# Minibinder design against a Planktothrix DUF4365 domain-containing protein

Target sequence: MSQLYQFSQNLAIGKQGEWQMIIFFIWLGFTQVELEEVYQHQLERQGYPLIVDVSDRPDYQEQEIDLLLYNHPDKCPISVEVKKQPSALKWGNLFFQITNHRGDPGWGDKSNAHYFAFIVPDSEILLVKRSKLSALTRKHQFQLKTMDNGEEGLLIPVSDVRNICDPDKIIPIPKLA

Starting binder sequence: MKLEPGEYYNLIVIDEDGEETEYTIYNMKDLQEKLVEAKKSGNRAIVEIVKDGKVLESITLRR

Predicted starting complex, target first:
């Protein structure tokens, strides 16, 4: 199976979840800006809170960080890694990657983000502190799953992740009738 | 964040009476302005990314 064929199949699944999270944060009152614009907002002390999409930037890709949330001109941003979990509603589990398809450390071990934002389509967004999720995976022996493409990850029940989320970080997104 | 060629946003604003107003929006700046207006008015919203009449991405925003 060629890399081009696999890329084409992945693209047909739809976009990654960054769009949903950006729109969600705008709804909460954030202003989306480009990273290069942050300095001007900092000098003027205006326009906060800000959200920046850094998911296409190599330095941030290396750290597994998609989004930066600037809540105040004098504070460091809060970083978020977004993971869309399209099968989680049906199966009740999140896939927490420990080995990627190349055999390298997966985003579950590699990310330097403050938060993971897990998107369960048509159900909920779980915005969970990375440190709490990592601690959960070290203390509980979740089922290991190896995918056909060679990635390995833990199947973590959505309920277990929800239990370590702050209540205001569990956001319902059901389809409306 | 930038839309790919041929993509656009469809914004559905739902007022307290359940009346829907749809907008076709081609960039994040205009989308952000409409979302701020909708939120300020106490409405709900659905945002879709659409290409070739097919919804690629969707999020429902509650009050």
């Amino acid at each position: 199976m060629s890399q081009l064929y696999q890329f084409s199949q992945n693209l047909a699944i739809g976009k990654q979840g960054e769009w949903q999270m950006i729109i969600f944060f705008i709804w909460l009152g954030f202003t989306q800006v480009e990273l290069e614009e942050v300095y001007q907002h900092q000098l003027e002390r205006q326009g906060y809170p800000l959200i920046v999409d850094v998911s296409d930037r190599p330095d941030y890709q290396e750290q597994e960080i998609d989004l930066l949330l600037y809540n105040h001109p004098d504070k460091c941003p809060i970083s978020v890694e977004v993971k869309k979990q399209p099968s989680a509603l049906k199966w009740g589990n999140l896939f927490f990657q420990i080995t990627n398809h190349r055999g390298d450390p997966g985003w579950g071990d590699k990310s330097n983000a403050h938060y993971f934002a897990f998107i369960v389509p048509d159900s909920e967004i779980l915005l969970v502190k990375r440190s709490k999720l990592s601690a959960l995976t070290r203390k509980h022996q979740f089922q290991l799953k190896t995918m056909d493409n060679g990635e390995e990850g833990l199947l973590i029940p959505v309920s277990d992740v929800r239990n370590i989320c702050d209540p205001d970080k569990i956001i319902p997104i059901p389809k409306l009738a | 964040m930038k839309l790919e060629p041929g993509e656009y946003y469809n914004l559905i604003v739902i007022d307290e009476d359940g009346e829907e107003t749809e907008y076709t929006i081609y960039n994040m700046k205009d989308l952000q302005e409409k979302l701020v207006e909708a939120k300020k008015s106490g409405n709900r919203a659905i945002v879709e990314i659409v290409k070739d009449g097919k919804v690629l991405e969707s999020i429902t925003l509650r009050r």

The site centred on a helical stretch of the target, where W19, I23, I26 and W27 offered a hydrophobic surface, with polar Q16 and Q20 at one end and the C-terminal loop, I173 to L176, alongside. The 63-residue binder approached it mainly with helix 1 and strands 3 and 4. Every structure and effect described here was predicted, and no binding was measured.

Each design was made from the running best and compared with it. All mutations are in the binder.

## Strands 3 and 4 against the target helix

The first design combined E57N and S58E in strand 4, and predicted binding was improved. E57 had rested against target W19 and formed a salt bridge with K84. N57 gave up that bridge, but kept W19, lay against Q16 and hydrogen-bonded to its backbone. E58 retained the backbone hydrogen bond to target Q20, although its charge came close to the like charge of D122. A short, neutral amide plausibly suited this polar end, but neither mutation was tested alone. Both were carried forward.

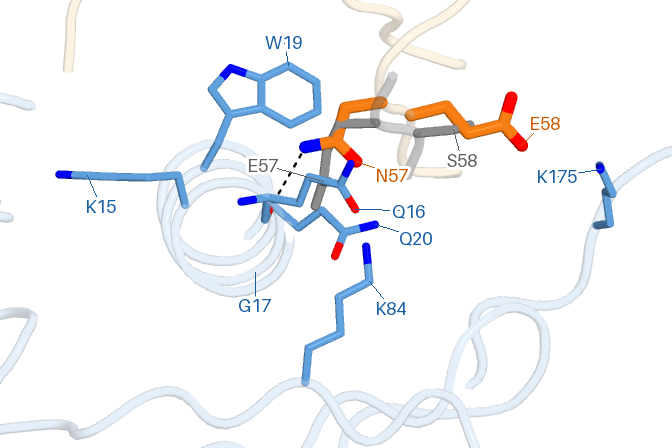
E57N and S58E near target Q16, W19, Q20 and K84, with old side chains in gray, new ones in orange and target residues in blue. Throughout, dashed lines are the polar contacts of just the one model drawn; the description keeps to bonds found in a majority of the models.

V47A, in strand 3, gave a better predicted binder and was kept. Valine had touched target W19 and I23, whereas alanine reached only W19. Meanwhile, binder L31 and L35 gained contact with I23, suggesting that the smaller side chain let helix 1 settle against the target.

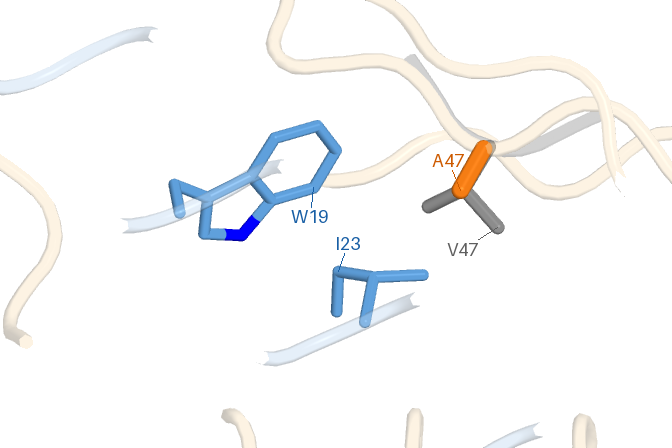
V47A beside target W19 and I23.

L61T, in strand 4, was predicted to be severely damaging and was discarded. Leucine had spanned target I23 and W27, while threonine held only W27, and binder T60 lost target L176. A short, partly polar side chain probably covered this hydrophobic patch too poorly.

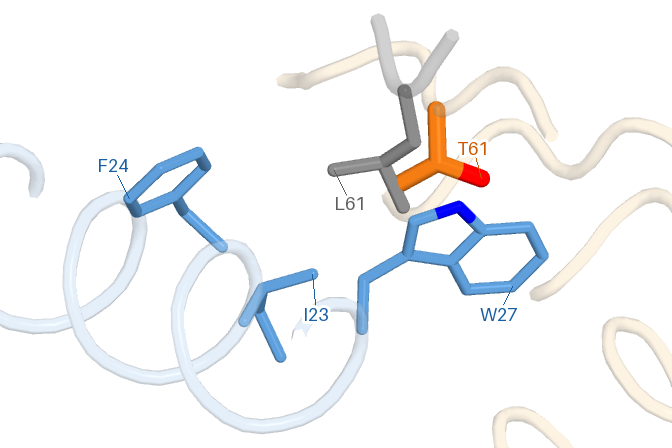
L61T with target I23, F24 and W27.

## The target's C-terminal loop

With K2R, R44F and E48M together, predicted binding was reduced, and none was retained. Loop position 2 made no lasting contact either way, and position 48 in strand 3 still only grazed target W19. Nearby, F44 lay against target L176, which arginine had merely brushed. The added hydrophobic contact leaves the decline unexplained.

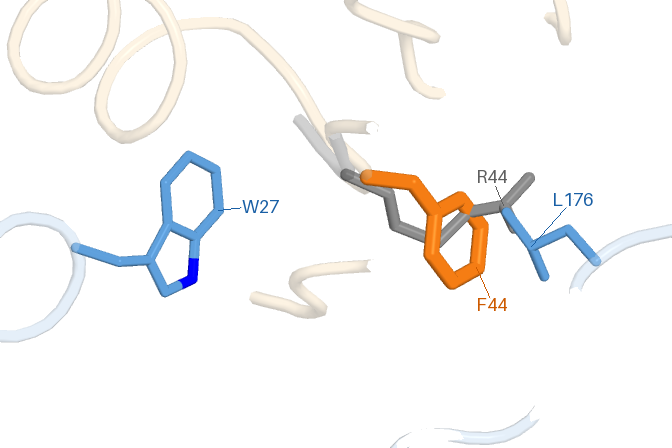
R44F near target W27 and L176.

M1S, R44N and T60P were predicted to be advantageous, and all three entered the running best. At the N-terminus, S1 traded methionine's contact with target W19 for a backbone hydrogen bond to D53. N44 met target L176, as did binder I14. In strand 4, T60 had touched only L176, but P60 also reached I173 and P174. Proline's compact, nonpolar ring may have matched that loop well, though the gain belongs to the combination.

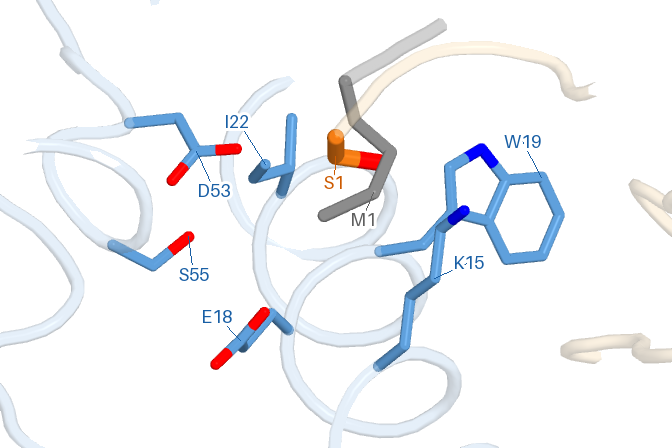
M1S with target W19, D53 and neighbouring residues.

The predicted effect of E4K with A47L was strongly negative, and both were dropped. Loop position 4 had no stable contact before or after. L47 reached target I23 as well as W19, but binder I14, N44 and I46 all lost L176. Extra bulk at 47 may have tilted the sheet away from the loop, consistent with alanine's advantage over valine.

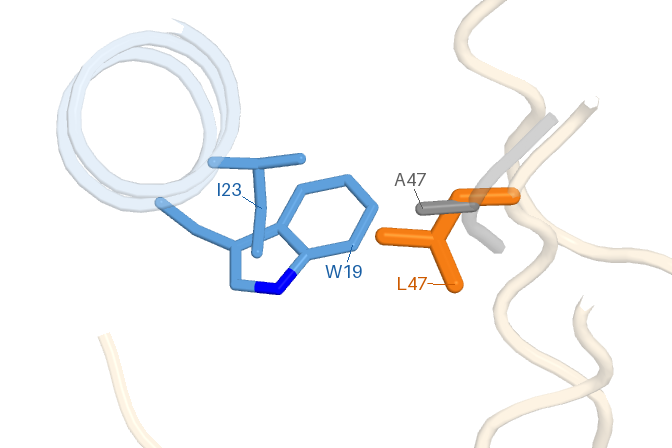
A47L beside target W19 and I23.

## Around W27 and W19

L31V, K39L and R62W made a far poorer predicted binder, which was set aside. In helix 1, L31 had touched target I23, and K39 had lain along W27 and hydrogen-bonded to its backbone. R62, in the binder's tail, had also bonded to that backbone and touched P174. Leucine cannot supply lysine's side-chain hydrogen bond, but the variant could not be placed reliably on the target, so its contacts and the cause remained unknown.

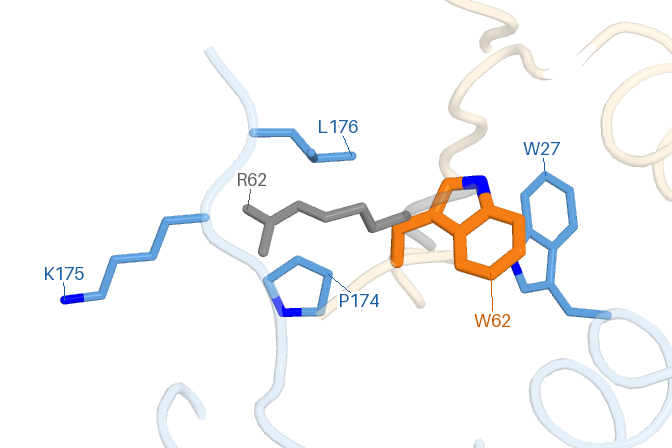
R62W, with the variant overlaid on the earlier design's pose, near target W27 and P174 to L176.

Y9M, in strand 1, reduced predicted binding, so tyrosine stayed. Methionine preserved the contact with target W19 and added I23, but binder M28 and L35 lost I23, and I14 lost L176. An aromatic ring may have supported W19 better than a flexible chain that intruded on helix 1's share of the surface.

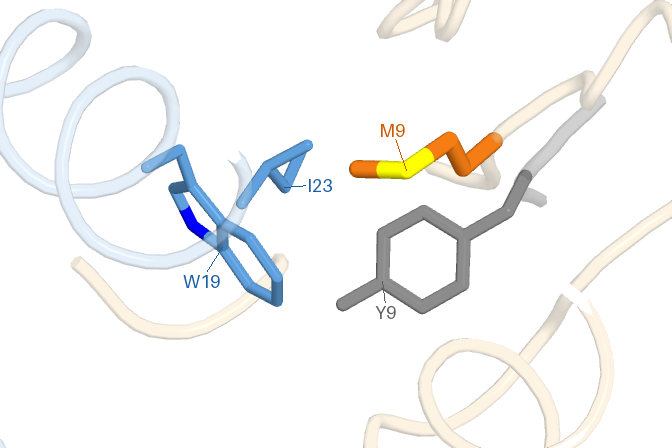
Y9M with target W19 and I23.

Combining E48Y, N57F and P60E was predicted to be highly damaging, and the running best stood. Y48 still only skimmed target W19. F57 touched target Q16, W19 and Q20, but lacked the hydrogen bonds that N57 had by then made to both glutamines. E60 scarcely reached the C-terminal loop, and binder I14, N44 and I46 lost L176. Placing a hydrophobic group at the polar end and a charge at the nonpolar loop probably weakened both areas.

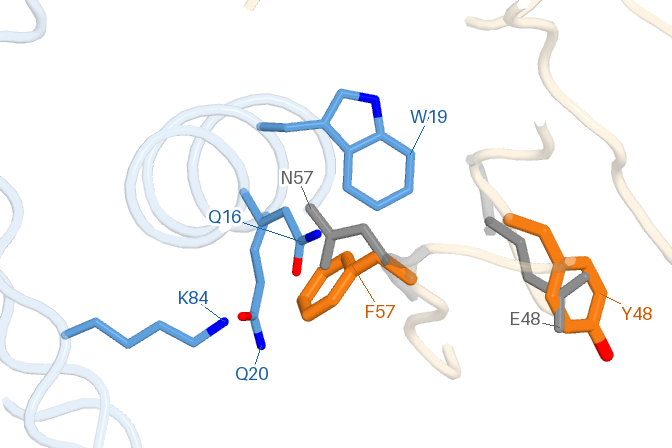
N57F and E48Y with target Q16, W19, Q20 and K84.

## Strand 4 and the binder's tail

I59V left predicted binding essentially unchanged and was not adopted. Valine met target W19, Q20 and I23 just as isoleucine had. Binder S1 engaged target D53 more closely, while E58's backbone bond to Q20 and some hydrophobic contacts lapsed. The extra carbon of isoleucine appeared dispensable.

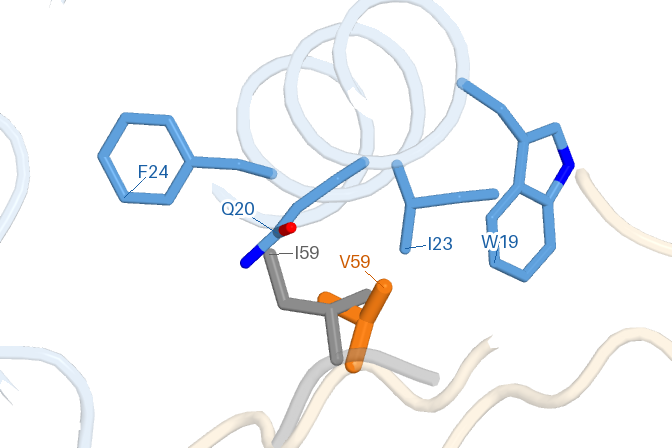
I59V among target W19, Q20, I23 and F24.

Predicted binding was sharply reduced by R62H with R63P, and neither tail mutation was kept. H62 preserved the backbone hydrogen bond to target W27 and the contact with P174, and position 63 remained marginal to W27. Elsewhere, binder I14 and N44 lost target L176, and E58 lost its bond to Q20. Removing the positive charges or stiffening the tail may have mattered, but the local contacts did not account for so large a drop.

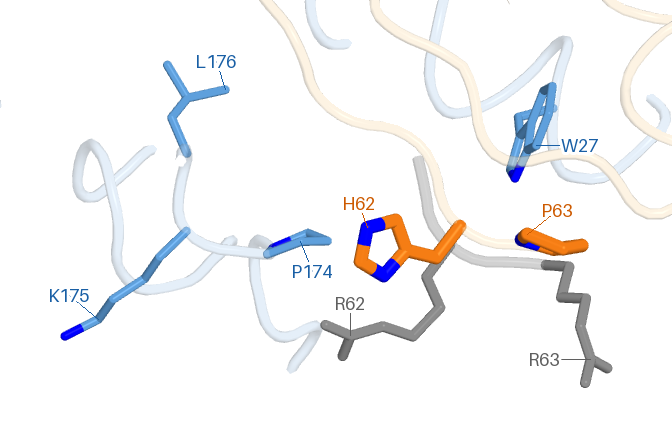
R62H and R63P near target W27 and P174 to L176.

A47P, P60E and R62Y produced a poorer predicted binder and were rejected. P47 still touched target W19, and Y62 kept arginine's contacts with W27 and P174. E60 held P174 but lost I173 and L176, again covering less of the loop than proline. Proline at 47 could also have disturbed strand 3, since it lacks a backbone NH.

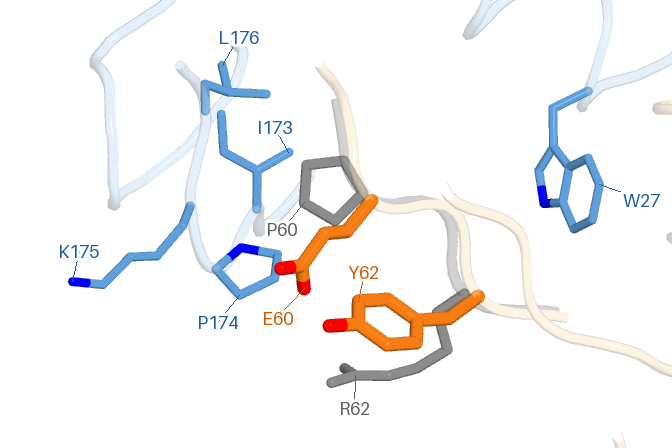
R62Y and P60E with target W27 and I173 to L176.

For E48D with N57E, the predicted effect was markedly negative, so both were abandoned. D48 had no persistent target contact. E57 restored the salt bridge to target K84 and still touched Q16, but lost W19, Q20 and asparagine's hydrogen bonds. Binder Y9 also left W19. The bridge seemed a poor exchange for a close fit to the helix, although D48 may have contributed.

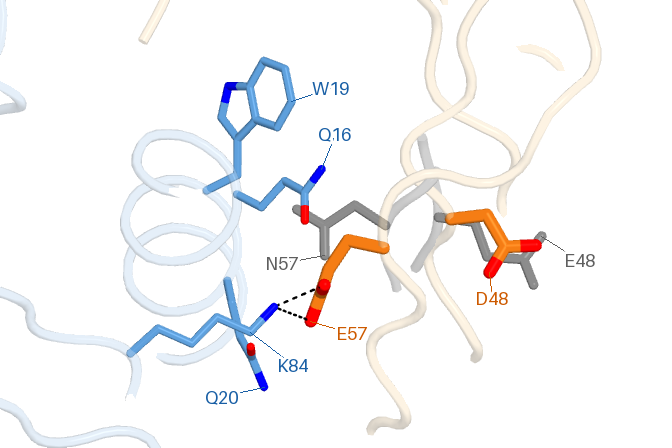
N57E and E48D with target Q16, W19, Q20 and K84.

I59T was predicted to be tolerated, with no clear gain, and isoleucine remained. Threonine kept target W19 and I23 and exchanged Q20 for F24, which binder L61 now touched too. Like valine, it shares isoleucine's β-branched shape, which may have mattered more here than hydrophobicity.

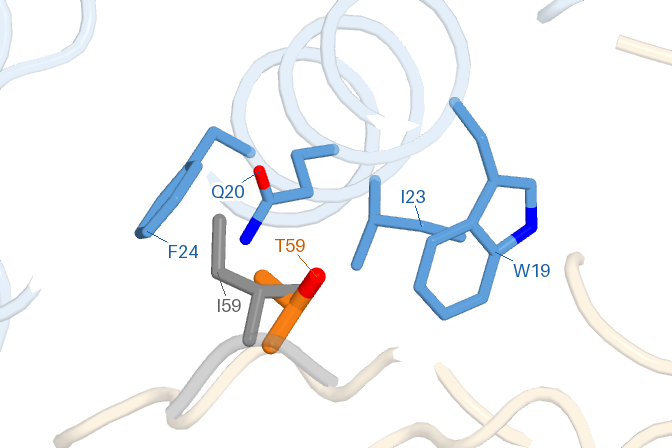
I59T among target W19, Q20, I23 and F24.

After E48Q and E58S, predicted binding was about the same, and the running best was retained. Q48 stayed at the fringe of target W19, while S58 lacked E58's backbone bond to Q20. That this reversal was tolerated pointed indirectly to N57 as the useful half of the first design.

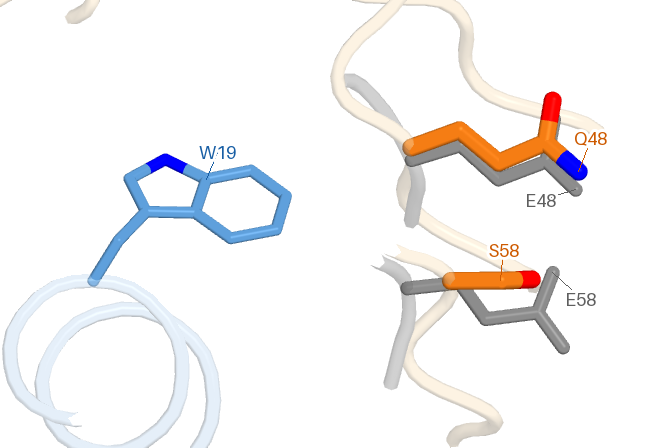
E58S and E48Q with target W19.

## Helix 1 and the Q16 end of the site

A38L, K39P and A47E were predicted to be very damaging and went no further. Binder A38 and K39 had sat against target W27, and A47 against W19. No dependable binding arrangement emerged for the variant. Crowding at 38, a helix-breaking proline at 39 and a charge facing the hydrophobic surface at 47 were all plausible causes.

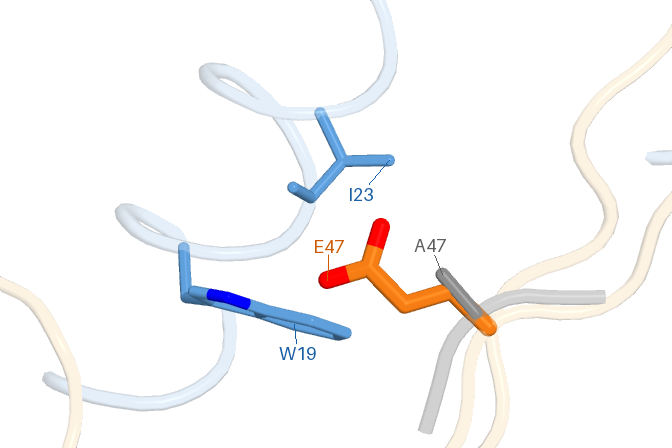
A47E, with the variant overlaid on the earlier design's pose, beside target W19 and I23.

K2Y, E4P and N57D together reduced predicted binding and were not carried forward. Positions 2 and 4 still made no lasting contact, though binder S1 lost its bond to target D53. D57 behaved like glutamate, bridging to target K84 and touching Q16 while losing W19, Q20 and the hydrogen bonds. Aspartate matches asparagine in size, so the amide's ability to donate hydrogen bonds was a likely difference.

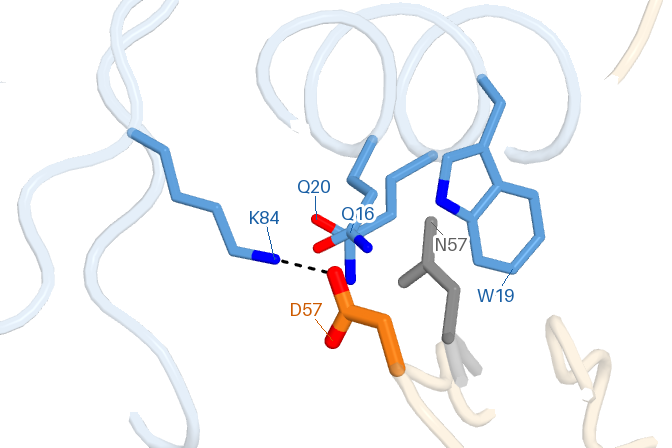
N57D with target Q16, W19, Q20 and K84.

E48W, N57Q and L61M gave a much poorer predicted binder, which was discarded. The mutations put a bulky ring at peripheral position 48, lengthened the amide that had bonded to target Q16 and Q20, and replaced the leucine covering I23 and W27. The variant's placement was too uncertain to assign contacts or single out a cause.

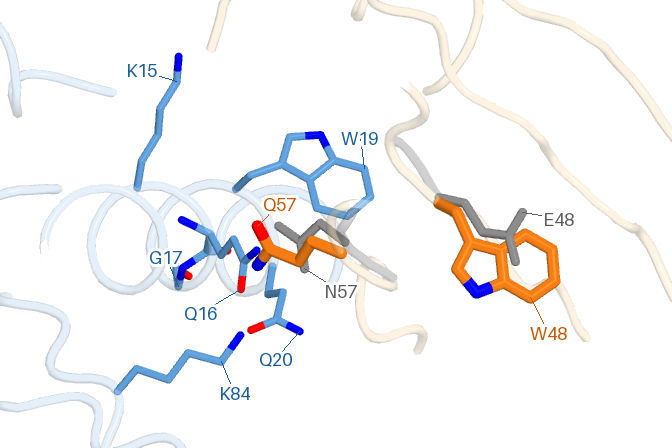
N57Q and E48W, with the variant overlaid on the earlier design's pose, near target Q16, W19, Q20 and K84.

## The overall interface

The best design carried M1S, R44N, V47A, E57N, S58E and T60P. It was a far better predicted binder than the start, with a confidently modelled interface.

Final binder sequence: SKLEPGEYYNLIVIDEDGEETEYTIYNMKDLQEKLVEAKKSGNNAIAEIVKDGKVLNEIPLRR

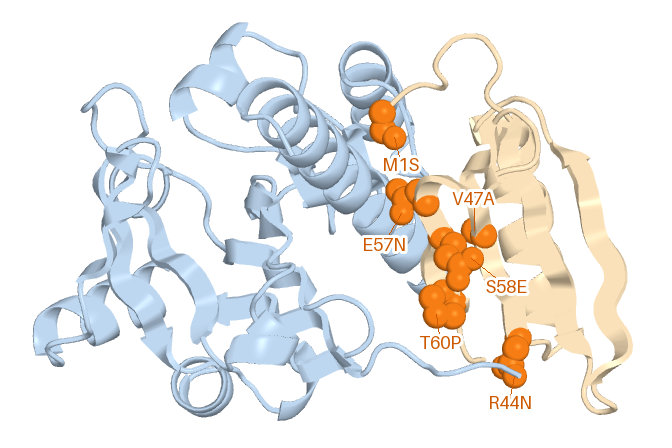
The final complex, with the target in pale blue, the binder in pale orange and side chains that differ from the start as orange spheres.

The predictions favor close hydrophobic coverage of target W19, I23 and W27. Single mutations support an aromatic residue at binder position 9, a small alanine at 47 and leucine at 61, while 59 accepts isoleucine, valine or threonine. Binder L31, L35, A38 and K39 complete this surface, with K39 and R62 bonding to the W27 backbone, although none of these was tested alone.

On either side, the evidence comes from combined mutations. It favors asparagine at binder position 57 for target Q16 and Q20, and proline at 60 for I173, P174 and L176, with binder N44 and I46 also against L176. The predictions argue against bulk or charge at 47, threonine at 61, glutamate at 60, replacing R62, and an acid at 57 that trades hydrogen bonds to the helix for a salt bridge to target K84.